The starting design was an antibody Fv of 226 residues, paired with a bacterial fructose-6-phosphate aldolase of the TalC/MipB family (possibly only one domain of it). It had no well-defined position on this target. All structures and binding effects described here were computed, not measured. Residues are numbered sequentially along each chain, not by an antibody scheme.

Target: MHTLASQGIKTNVTLIFSVAQGLMAAKSGATYISPFVGQLDDGGNEGLKLIRDLRTVMDNYGFSTEIIASSLRTIKDVEEVAIASSHIAAIPEALIPSLWEHALTTEGIAQYTRDWGNMNGPT

Starting design: VH: QVQLQQPGSELVRPGASVKLSCKASGYDFALSYTHWVKQRPGQGLEWIGNIRPFDGNTNYNEKFKRKATLTVDTSSNTAYMELSSLTSEDSAVYFCTVGGLSYWGQGTSVTVSS VL: DVVMTQTPLSLPVSLGDQASISCRSSQSVESDYGFNYLHWYLQKPGQSPKLLIYKADYLDSGVPDRFSGSGSGTDFTLKISRVEAEDLGVYFCSQHLDGSFTFGGGTKLEIK

In silico complex, binder last:
């Protein structure tokens, strides 16, 4: 990964389940890290805490690595990850109609949201 | 759609072991925790433990650590729970469930009979 | 372990009544971010449990809006604004903060 970043290649390190994993990916030059919120919550772990802690680490060390909150299932999940200061949210296509219905109430949590078909850059 | 297929019943003798299956489809089996839950007749629900196939991360309720063993076969998308040294207290319905306990199989009724 | 206590154990109602079920935990199930890892299930006779409400007050997909959840920390309530015959069964609360899963003992909703 660090070799790819030194060549200007954008990388997304997926399957992030811990701060340590995210930190190591960022120090290796990852462009994006993708914590899996739903899978953490399903196992009894707090996925939103991981997003907030990763954001704190990225900010404290001045890493340019951005967080893509992944494994989102509901409109509330989108709101929660935005509140936890994720840079990007990976929105399932099935949620897009509901998101439009709630656009004013979710503007702070959908700030960088893209529909499934338009996620050409970060992932 | 998420589907969890479990056999309907198992009849076993005291002291024996039984291996229960839960065949999964409709979601990413390797990245998801499969949970097991016990329900005795007229009783509440007890969480037994879970397993994530991706890295084999396995967690047990302390009460069941010496009773249950959780395994997976990713080639067949099947989760397994083996119950050992069966007694009448092990007679129950055993559910597999995924999605943070959002989707449930129909359960396997285990009867321990002499 | 976090102990979950439900009251009442049995709740007889007439159709159209409001119903209220309490769940109390021995420890707070509220995360540092204010989210409550408390869920509600209905188990109808002969069926597996069905999720109704997750994280205290969010309805699962397809659940009628006559169901609602409220509460925080250690005290939670499930309400049914107008009981219908299809609501018969046993209601369970559960928690899973910090990776352990425990359930309440159940509340049997009986029509009549």
């Amino acid at each position: 990964m660090h070799t790819l970043a030194s060549q200007g290649i954008k990388t997304n390190v997926t399957l992030i389940f811990s701060v340590a994993q995210g930190l190591m990916a960022a120090k290796s030059g990852a462009t994006y890290i993708s914590p899996f919120v739903g899978q953490l919550d399903d196992g009894g772990n707090e996925g939103l805490k991981l997003i907030r802690d990763l954001r704190t680490v990225m900010d404290n060390y001045g890493f340019s690595t951005e967080i893509i909150a992944s494994s989102l299932r509901t409109i509330k999940d989108v709101e929660e990850v935005a509140i936890a200061s994720s840079h990007i949210a990976a929105i399932p296509e099935a949620l897009i109609p509901s998101l439009w219905e709630h656009a004013l109430t979710t503007e702070g949590i959908a700030q960088y949201t893209r529909d499934w078909g338009n996620m050409n850059g970060p992932t | 759609q998420v589907q969890l297929q479990q056999p309907g019943s198992e009849l076993v003798r005291p002291g024996a072991s039984v291996k229960l299956s839960c065949k999964a489809s409709g979601y990413d089996f390797a990245l998801s925790y499969t949970h097991w839950v016990k329900q005795r007749p007229g009783q509440g629900l007890e969480w037994i433990g879970n397993i994530r196939p991706f890295d084999g991360n396995t967690n047990y309720n302390e009460k069941f650590k010496r009773k249950a063993t959780l395994t997976v076969d990713t080639s067949s998308n099947t989760a397994y729970m083996e119950l050992s040294s069966l007694t009448s207290e092990d007679s129950a319905v055993y559910f597999c469930t995924v999605g943070g306990l959002s989707y449930w199989g129909q359960g396997t009724s285990v009867t321990v009979s002499s | 372990d976090v102990v979950m206590t439900q009251t009442p154990l049995s709740l007889p109602v007439s159709l159209g009544d409001q119903a209220s079920i309490s769940c109390r935990s021995s420890q707070s199930v509220e995360s540092d971010y204010g989210f409550n890892y408390l869920h509600w299930y209905l188990q109808k006779p002969g069926q597996s449990p069905k999720l109704l409400i997750y994280k205290a007050d969010y309805l699962d997909s397809g659940v009628p809006d006559r169901f609602s959840g409220s509460g925080s920390g250690t005290d939670f309530t499930l309400k049914i604004s107008r009981v219908e015959a299809e609501d018969l069964g046993v209601y369970f609360c559960s928690q899973h903060l910090d990776g352990s899963f425990t359930f309440g003992g159940g509340t049997k909703l009986e029509i009549k």

Each mutation was made in the template, the best design up to that point, and compared with it.

The first trial put isoleucine in place of heavy-chain Leu31, in CDR-H1, whose contacts were uncertain. The variant showed improved predicted binding and became the template. The complex now had a defined arrangement, with Ile31 against target Phe36 and Gln39. The stiffer, β-branched side chain may have suited this partly hydrophobic surface.

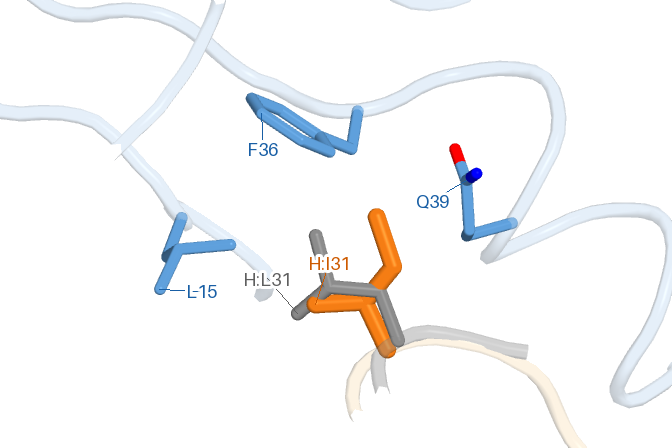
Isoleucine in place of heavy-chain Leu31 near target Leu15, Phe36 and Gln39, with the old side chain gray, the new one orange and target residues blue. Dashes in these pictures mark polar contacts in a single prediction; some don't hold up in repeat predictions, and the text doesn't count them.

Arginine was next tried in place of light-chain Phe101, a CDR-L3 residue lying on target Gly43 and Gly44. This mutation tended to worsen predicted binding. The variant could not be placed reliably on the target. Glycines expose flat backbone, which an aromatic ring probably covered better than a flexible, charged side chain.

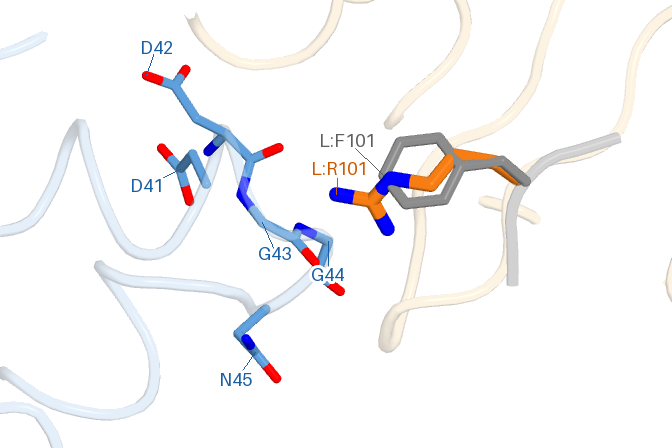
Arginine in place of light-chain Phe101, overlaid on the earlier pose near target Asp41 to Asn45.

Phenylalanine was then put in place of light-chain Tyr33, which rested against target Glu46, Lys49 and Arg52 from CDR-L1. The computed outcome was an improvement, and the mutation was carried forward. Phe33 kept those contacts and added target Leu48, while light-chain Tyr37 gained a hydrogen bond to Glu46 and light-chain Tyr58 left target Lys76. Without its hydroxyl, the ring may have settled more easily among the leucine and the aliphatic stems of the charged residues.

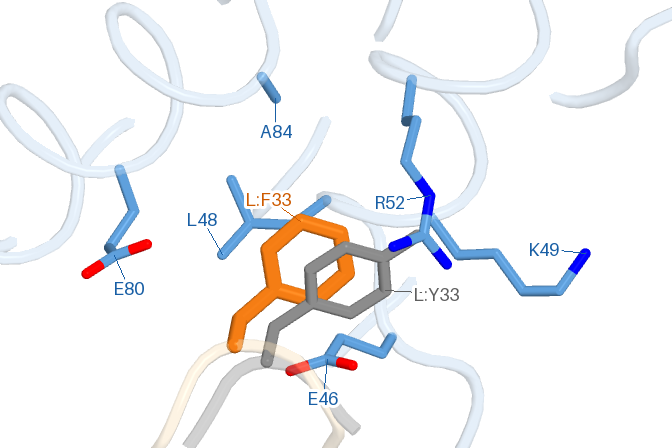
Phenylalanine in place of light-chain Tyr33 near target Glu46, Leu48, Lys49 and Arg52, with the old binder overlaid on the new pose.

The next trial placed tyrosine at heavy-chain Gly99, a CDR-H3 residue that only grazed target Asp42. In the model, this variant performed worse than the template. Tyr99 made no more contact than glycine had, and light-chain His96 lost its hydrogen bond to the backbone of target Asp41. The ring apparently added bulk without finding a partner.

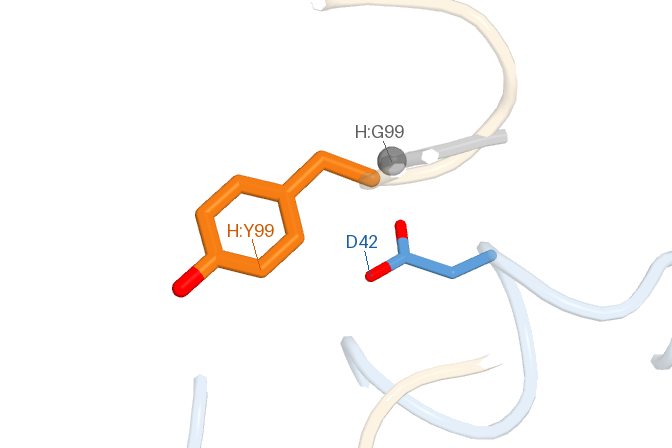
Tyrosine in place of heavy-chain Gly99 near target Asp42.

Histidine was introduced in place of light-chain Tyr58, which contacted target Thr74 from CDR-L2. This shifted predicted binding very unfavorably. His58 lay against target Lys76 instead. Light-chain Lys55 gained a salt bridge to target Glu80 and light-chain Phe33 reached Ala84, but light-chain Phe35 left Lys76 and the Tyr37 bond to Glu46 disappeared. The smaller, more polar ring may have let the light chain slip from a better position.

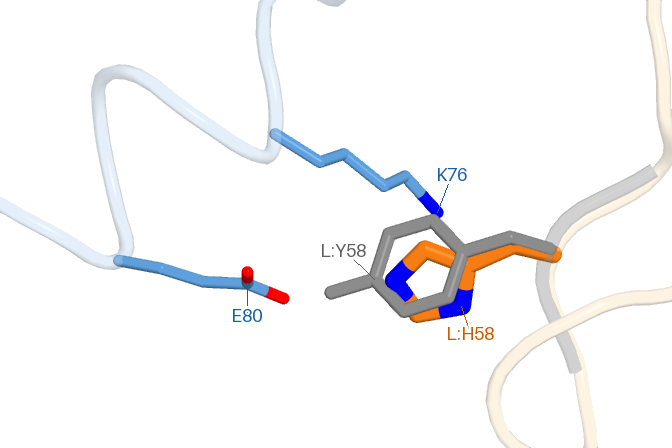
Histidine in place of light-chain Tyr58 near target Lys76 and Glu80, with the old binder overlaid on the new pose.

Arginine was examined in place of light-chain Gly99, in CDR-L3, whose backbone was hydrogen-bonded to that of target Gly44. Predicted binding was diminished. Arg99 retained the bond and pressed against Gly44 and Asn45, but light-chain His96 lost contact with Gly44, and heavy-chain Asn50 lost its bond to the target Gly43 backbone. A long side chain probably crowded this close approach between loops.

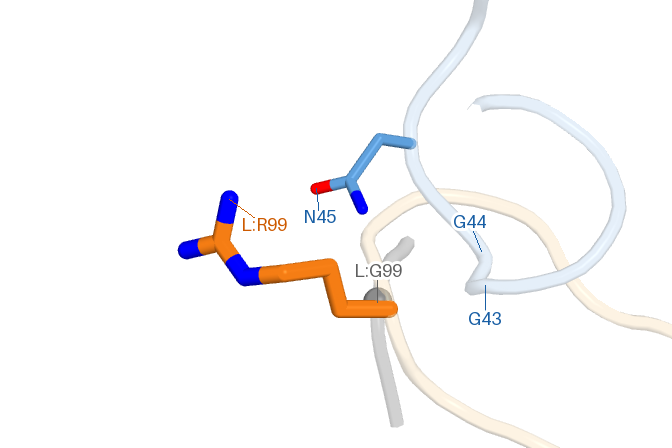
Arginine in place of light-chain Gly99 near target Gly43, Gly44 and Asn45.

Another trial put isoleucine in place of light-chain Phe101, the ring over target Gly43 and Gly44. The variant showed greatly reduced predicted binding. Ile101 made no consistent target contact. Although the heavy chain gained contacts with target Asp42 and Gly43, light-chain Lys55 and His96 both lost their bonds to Asp41, and light-chain Tyr58 left Thr74. Together with the arginine result, this suggested that the site needed the reach and flat face of a ring, and that hydrophobicity alone was insufficient.

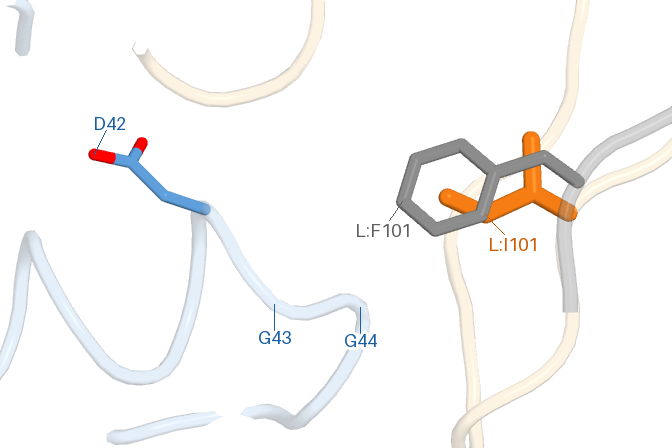
Isoleucine in place of light-chain Phe101 near target Asp42, Gly43 and Gly44.

Leucine was restored in place of heavy-chain Ile31, which lay against target Phe36 and Gln39. The reversion tended to worsen computed binding. Leu31 kept Phe36 but exchanged Gln39 for Leu15. The two residues are isomers, so this result, like the first, pointed to a preference for side-chain shape.

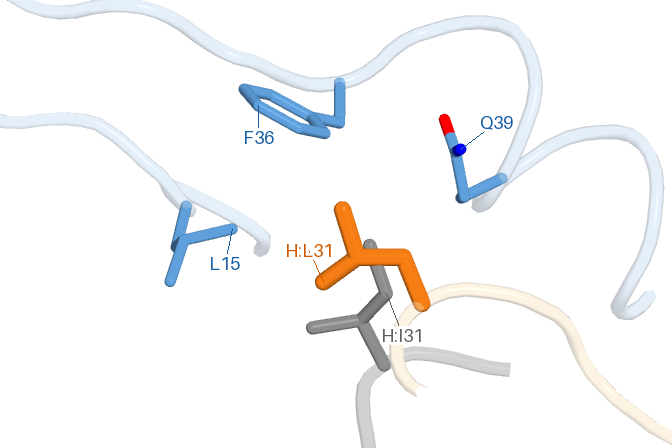
Leucine in place of heavy-chain Ile31 near target Leu15, Phe36 and Gln39.

Serine was tested in place of heavy-chain Arg52, a CDR-H2 residue touching target Phe17. The predicted outcome was essentially no change, and the template was retained. Ser52 had no lasting target contact, while heavy-chain Tyr33 gained a hydrogen bond to target Asn45 and the backbone of light-chain Phe33 gained one to Lys76. Either the arginine had contributed little, or these bonds made up for its removal.

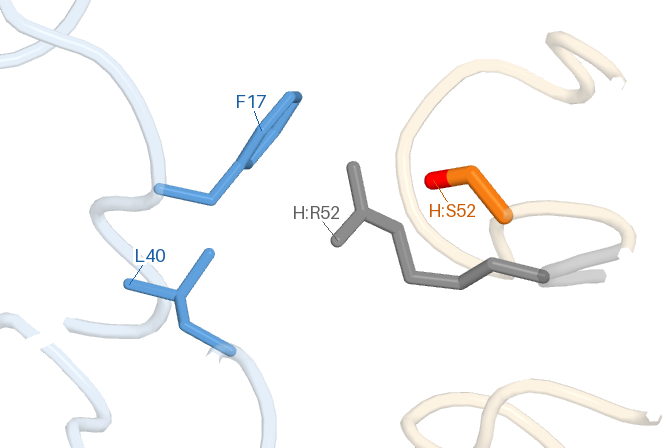
Serine in place of heavy-chain Arg52 near target Phe17 and Leu40.

Glutamate was then put in place of heavy-chain Gly100, in CDR-H3, which made only marginal contact with target Asp42. The variant was predicted to perform far worse than the template. It no longer had a well-defined position on the target. Added bulk and a negative charge near target Asp41 and Asp42 were both plausible causes.

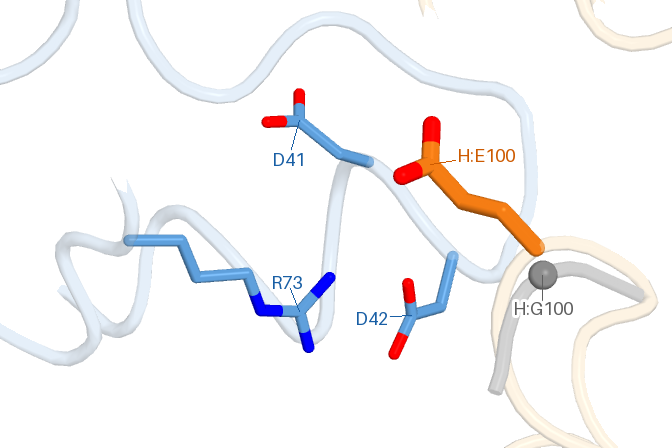
Glutamate in place of heavy-chain Gly100, overlaid on the earlier pose near target Asp41, Asp42 and Arg73.

Tryptophan was introduced in place of light-chain Phe33, which sat against target Glu46, Leu48, Lys49 and Arg52. It moved modelled binding sharply in the unfavorable direction. Trp33 kept these partners and added Glu80, but light-chain Tyr37 lost both its packing and its hydrogen bond with Glu46, bonding to target Asp41 instead. The larger ring may have displaced its neighbors. Of the three aromatic residues tried here, the smallest fared best.

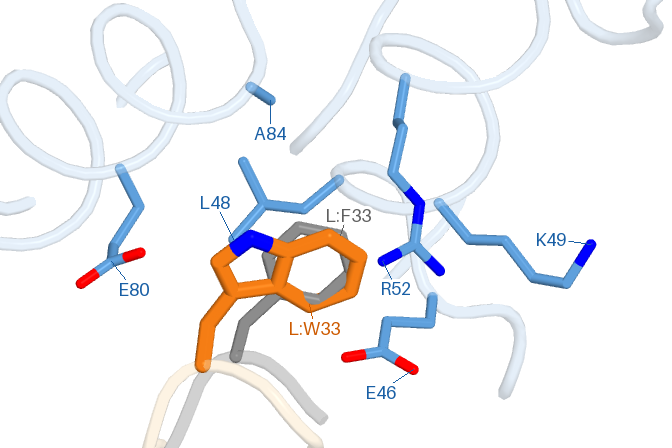
Tryptophan in place of light-chain Phe33 near target Glu46, Leu48, Lys49, Arg52 and Glu80.

Serine was examined in place of heavy-chain Gly100, at the edge of target Asp42. Computed binding was weakened. Ser100 hydrogen-bonded to Asp42 through both backbone and side chain, and light-chain Tyr37 engaged target Asp41. However, light-chain His96 and Phe101 both came away from Gly44, and heavy-chain Asn50 lost its bond to Gly43. Since even a small, neutral residue was unfavorable, the position probably depended on glycine's size or backbone freedom.

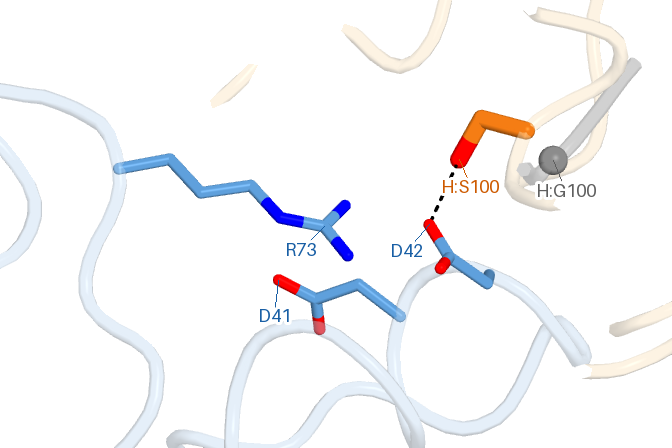
Serine in place of heavy-chain Gly100 near target Asp41, Asp42 and Arg73.

The next trial put threonine in place of light-chain His96, a CDR-L3 residue that touched target Gly44 and hydrogen-bonded to the Asp41 backbone. The variant showed about the same predicted binding and was not adopted. Thr96 only brushed Gly44, and the heavy-chain Asn50 bond to Gly43 was lost. New backbone hydrogen bonds, from light-chain Asp98 to target Gly44 and light-chain Phe33 to Lys76, may have compensated. The His96 and Asn50 bonds therefore seemed replaceable, and their loss was unlikely to explain the earlier declines by itself.

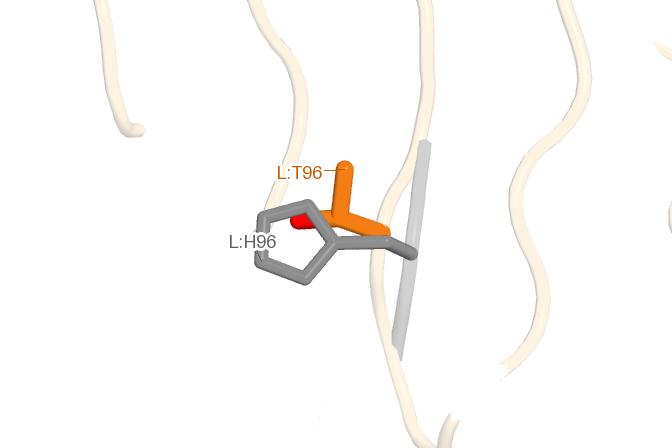
Threonine in place of light-chain His96, with the old binder overlaid on the new pose and no target residue close enough to draw.

Phenylalanine was tried in place of heavy-chain Arg52, the neighbor of target Phe17. This mutation tended to improve predicted binding, and the variant became the template. Phe52 also lay against Phe17, now joined by heavy-chain Ile31. Heavy-chain His35 gained contact with target Gly43, and the light-chain Phe33 backbone bonded to Lys76. As serine had merely matched arginine, the gain probably came from adding aromatic packing and not simply from removing the charge.

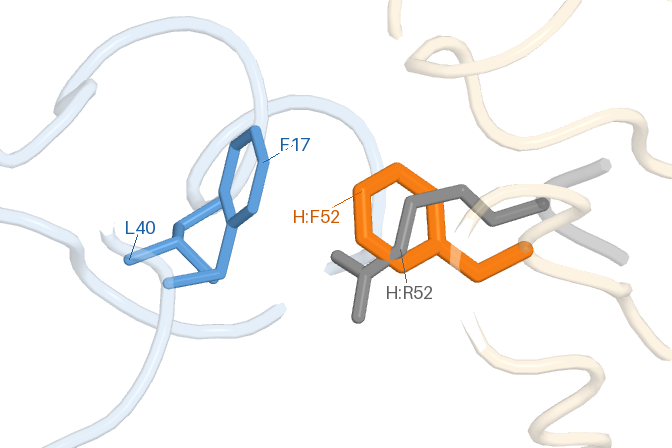
Phenylalanine in place of heavy-chain Arg52 near target Phe17 and Leu40.

On this template, tyrosine was again put in place of heavy-chain Gly99, which still only skimmed target Asp42. The computed outcome was a loss. Tyr99 again made minimal contact. Light-chain Phe33 lost its interactions with target Lys76 and Glu80, light-chain Phe35 moved from Asp77 to Glu80, and light-chain Lys55 gained a salt bridge to Asp77. These exchanges did not clearly explain the result, but the ring had now been unfavorable in two backgrounds.

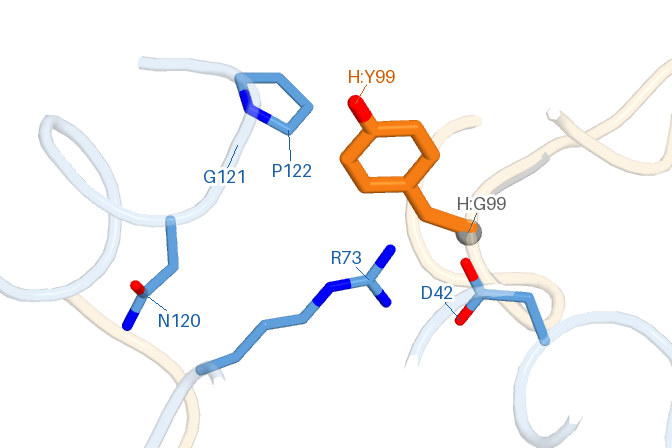
Tyrosine in place of heavy-chain Gly99 near target Asp42 and Arg73, with the old binder overlaid on the new pose.

The best design overall carried isoleucine in place of heavy-chain Leu31, phenylalanine in place of heavy-chain Arg52 and phenylalanine in place of light-chain Tyr33. Its predicted binding was far better than that of the starting design, although confidence in the modelled interface was only moderate.

Final design: VH: QVQLQQPGSELVRPGASVKLSCKASGYDFAISYTHWVKQRPGQGLEWIGNIFPFDGNTNYNEKFKRKATLTVDTSSNTAYMELSSLTSEDSAVYFCTVGGLSYWGQGTSVTVSS VL: DVVMTQTPLSLPVSLGDQASISCRSSQSVESDFGFNYLHWYLQKPGQSPKLLIYKADYLDSGVPDRFSGSGSGTDFTLKISRVEAEDLGVYFCSQHLDGSFTFGGGTKLEIK

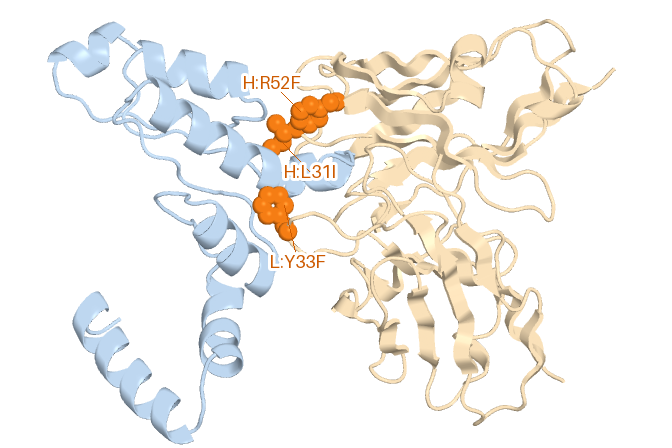
The final complex, with the target pale blue, the binder pale orange and side chains that differ from the start as orange spheres.

The predictions favored a binder that covered three neighboring parts of the target. At the hydrophobic loop residues Leu15 and Phe17, they favored β-branched isoleucine at heavy-chain 31 and an aromatic ring at heavy-chain 52, alongside the untested heavy-chain Phe54. At Asp41 to Gly44, where a helix gives way to a loop, they favored the flat ring of light-chain Phe101 and glycines at light-chain 99 and heavy-chain 99 and 100, while light-chain 96 tolerated threonine. At Glu46 and the helical residues Leu48, Lys49 and Arg52, they favored phenylalanine at light-chain 33, with light-chain Tyr37 bonded to Glu46 and light-chain Tyr58 nearby on Thr74. Salt bridges from light-chain Asp32 to target Arg52 and light-chain Lys55 to target Asp41 were also present, but were not tested directly.

The predictions disfavored added side chains at the three binder glycines, especially an acid near target Asp41 and Asp42. They also disfavored a non-aromatic residue at light-chain 101, a larger or hydroxylated ring at light-chain 33, and histidine at light-chain 58. New contacts at a mutated position were not enough when the surrounding packing was disturbed.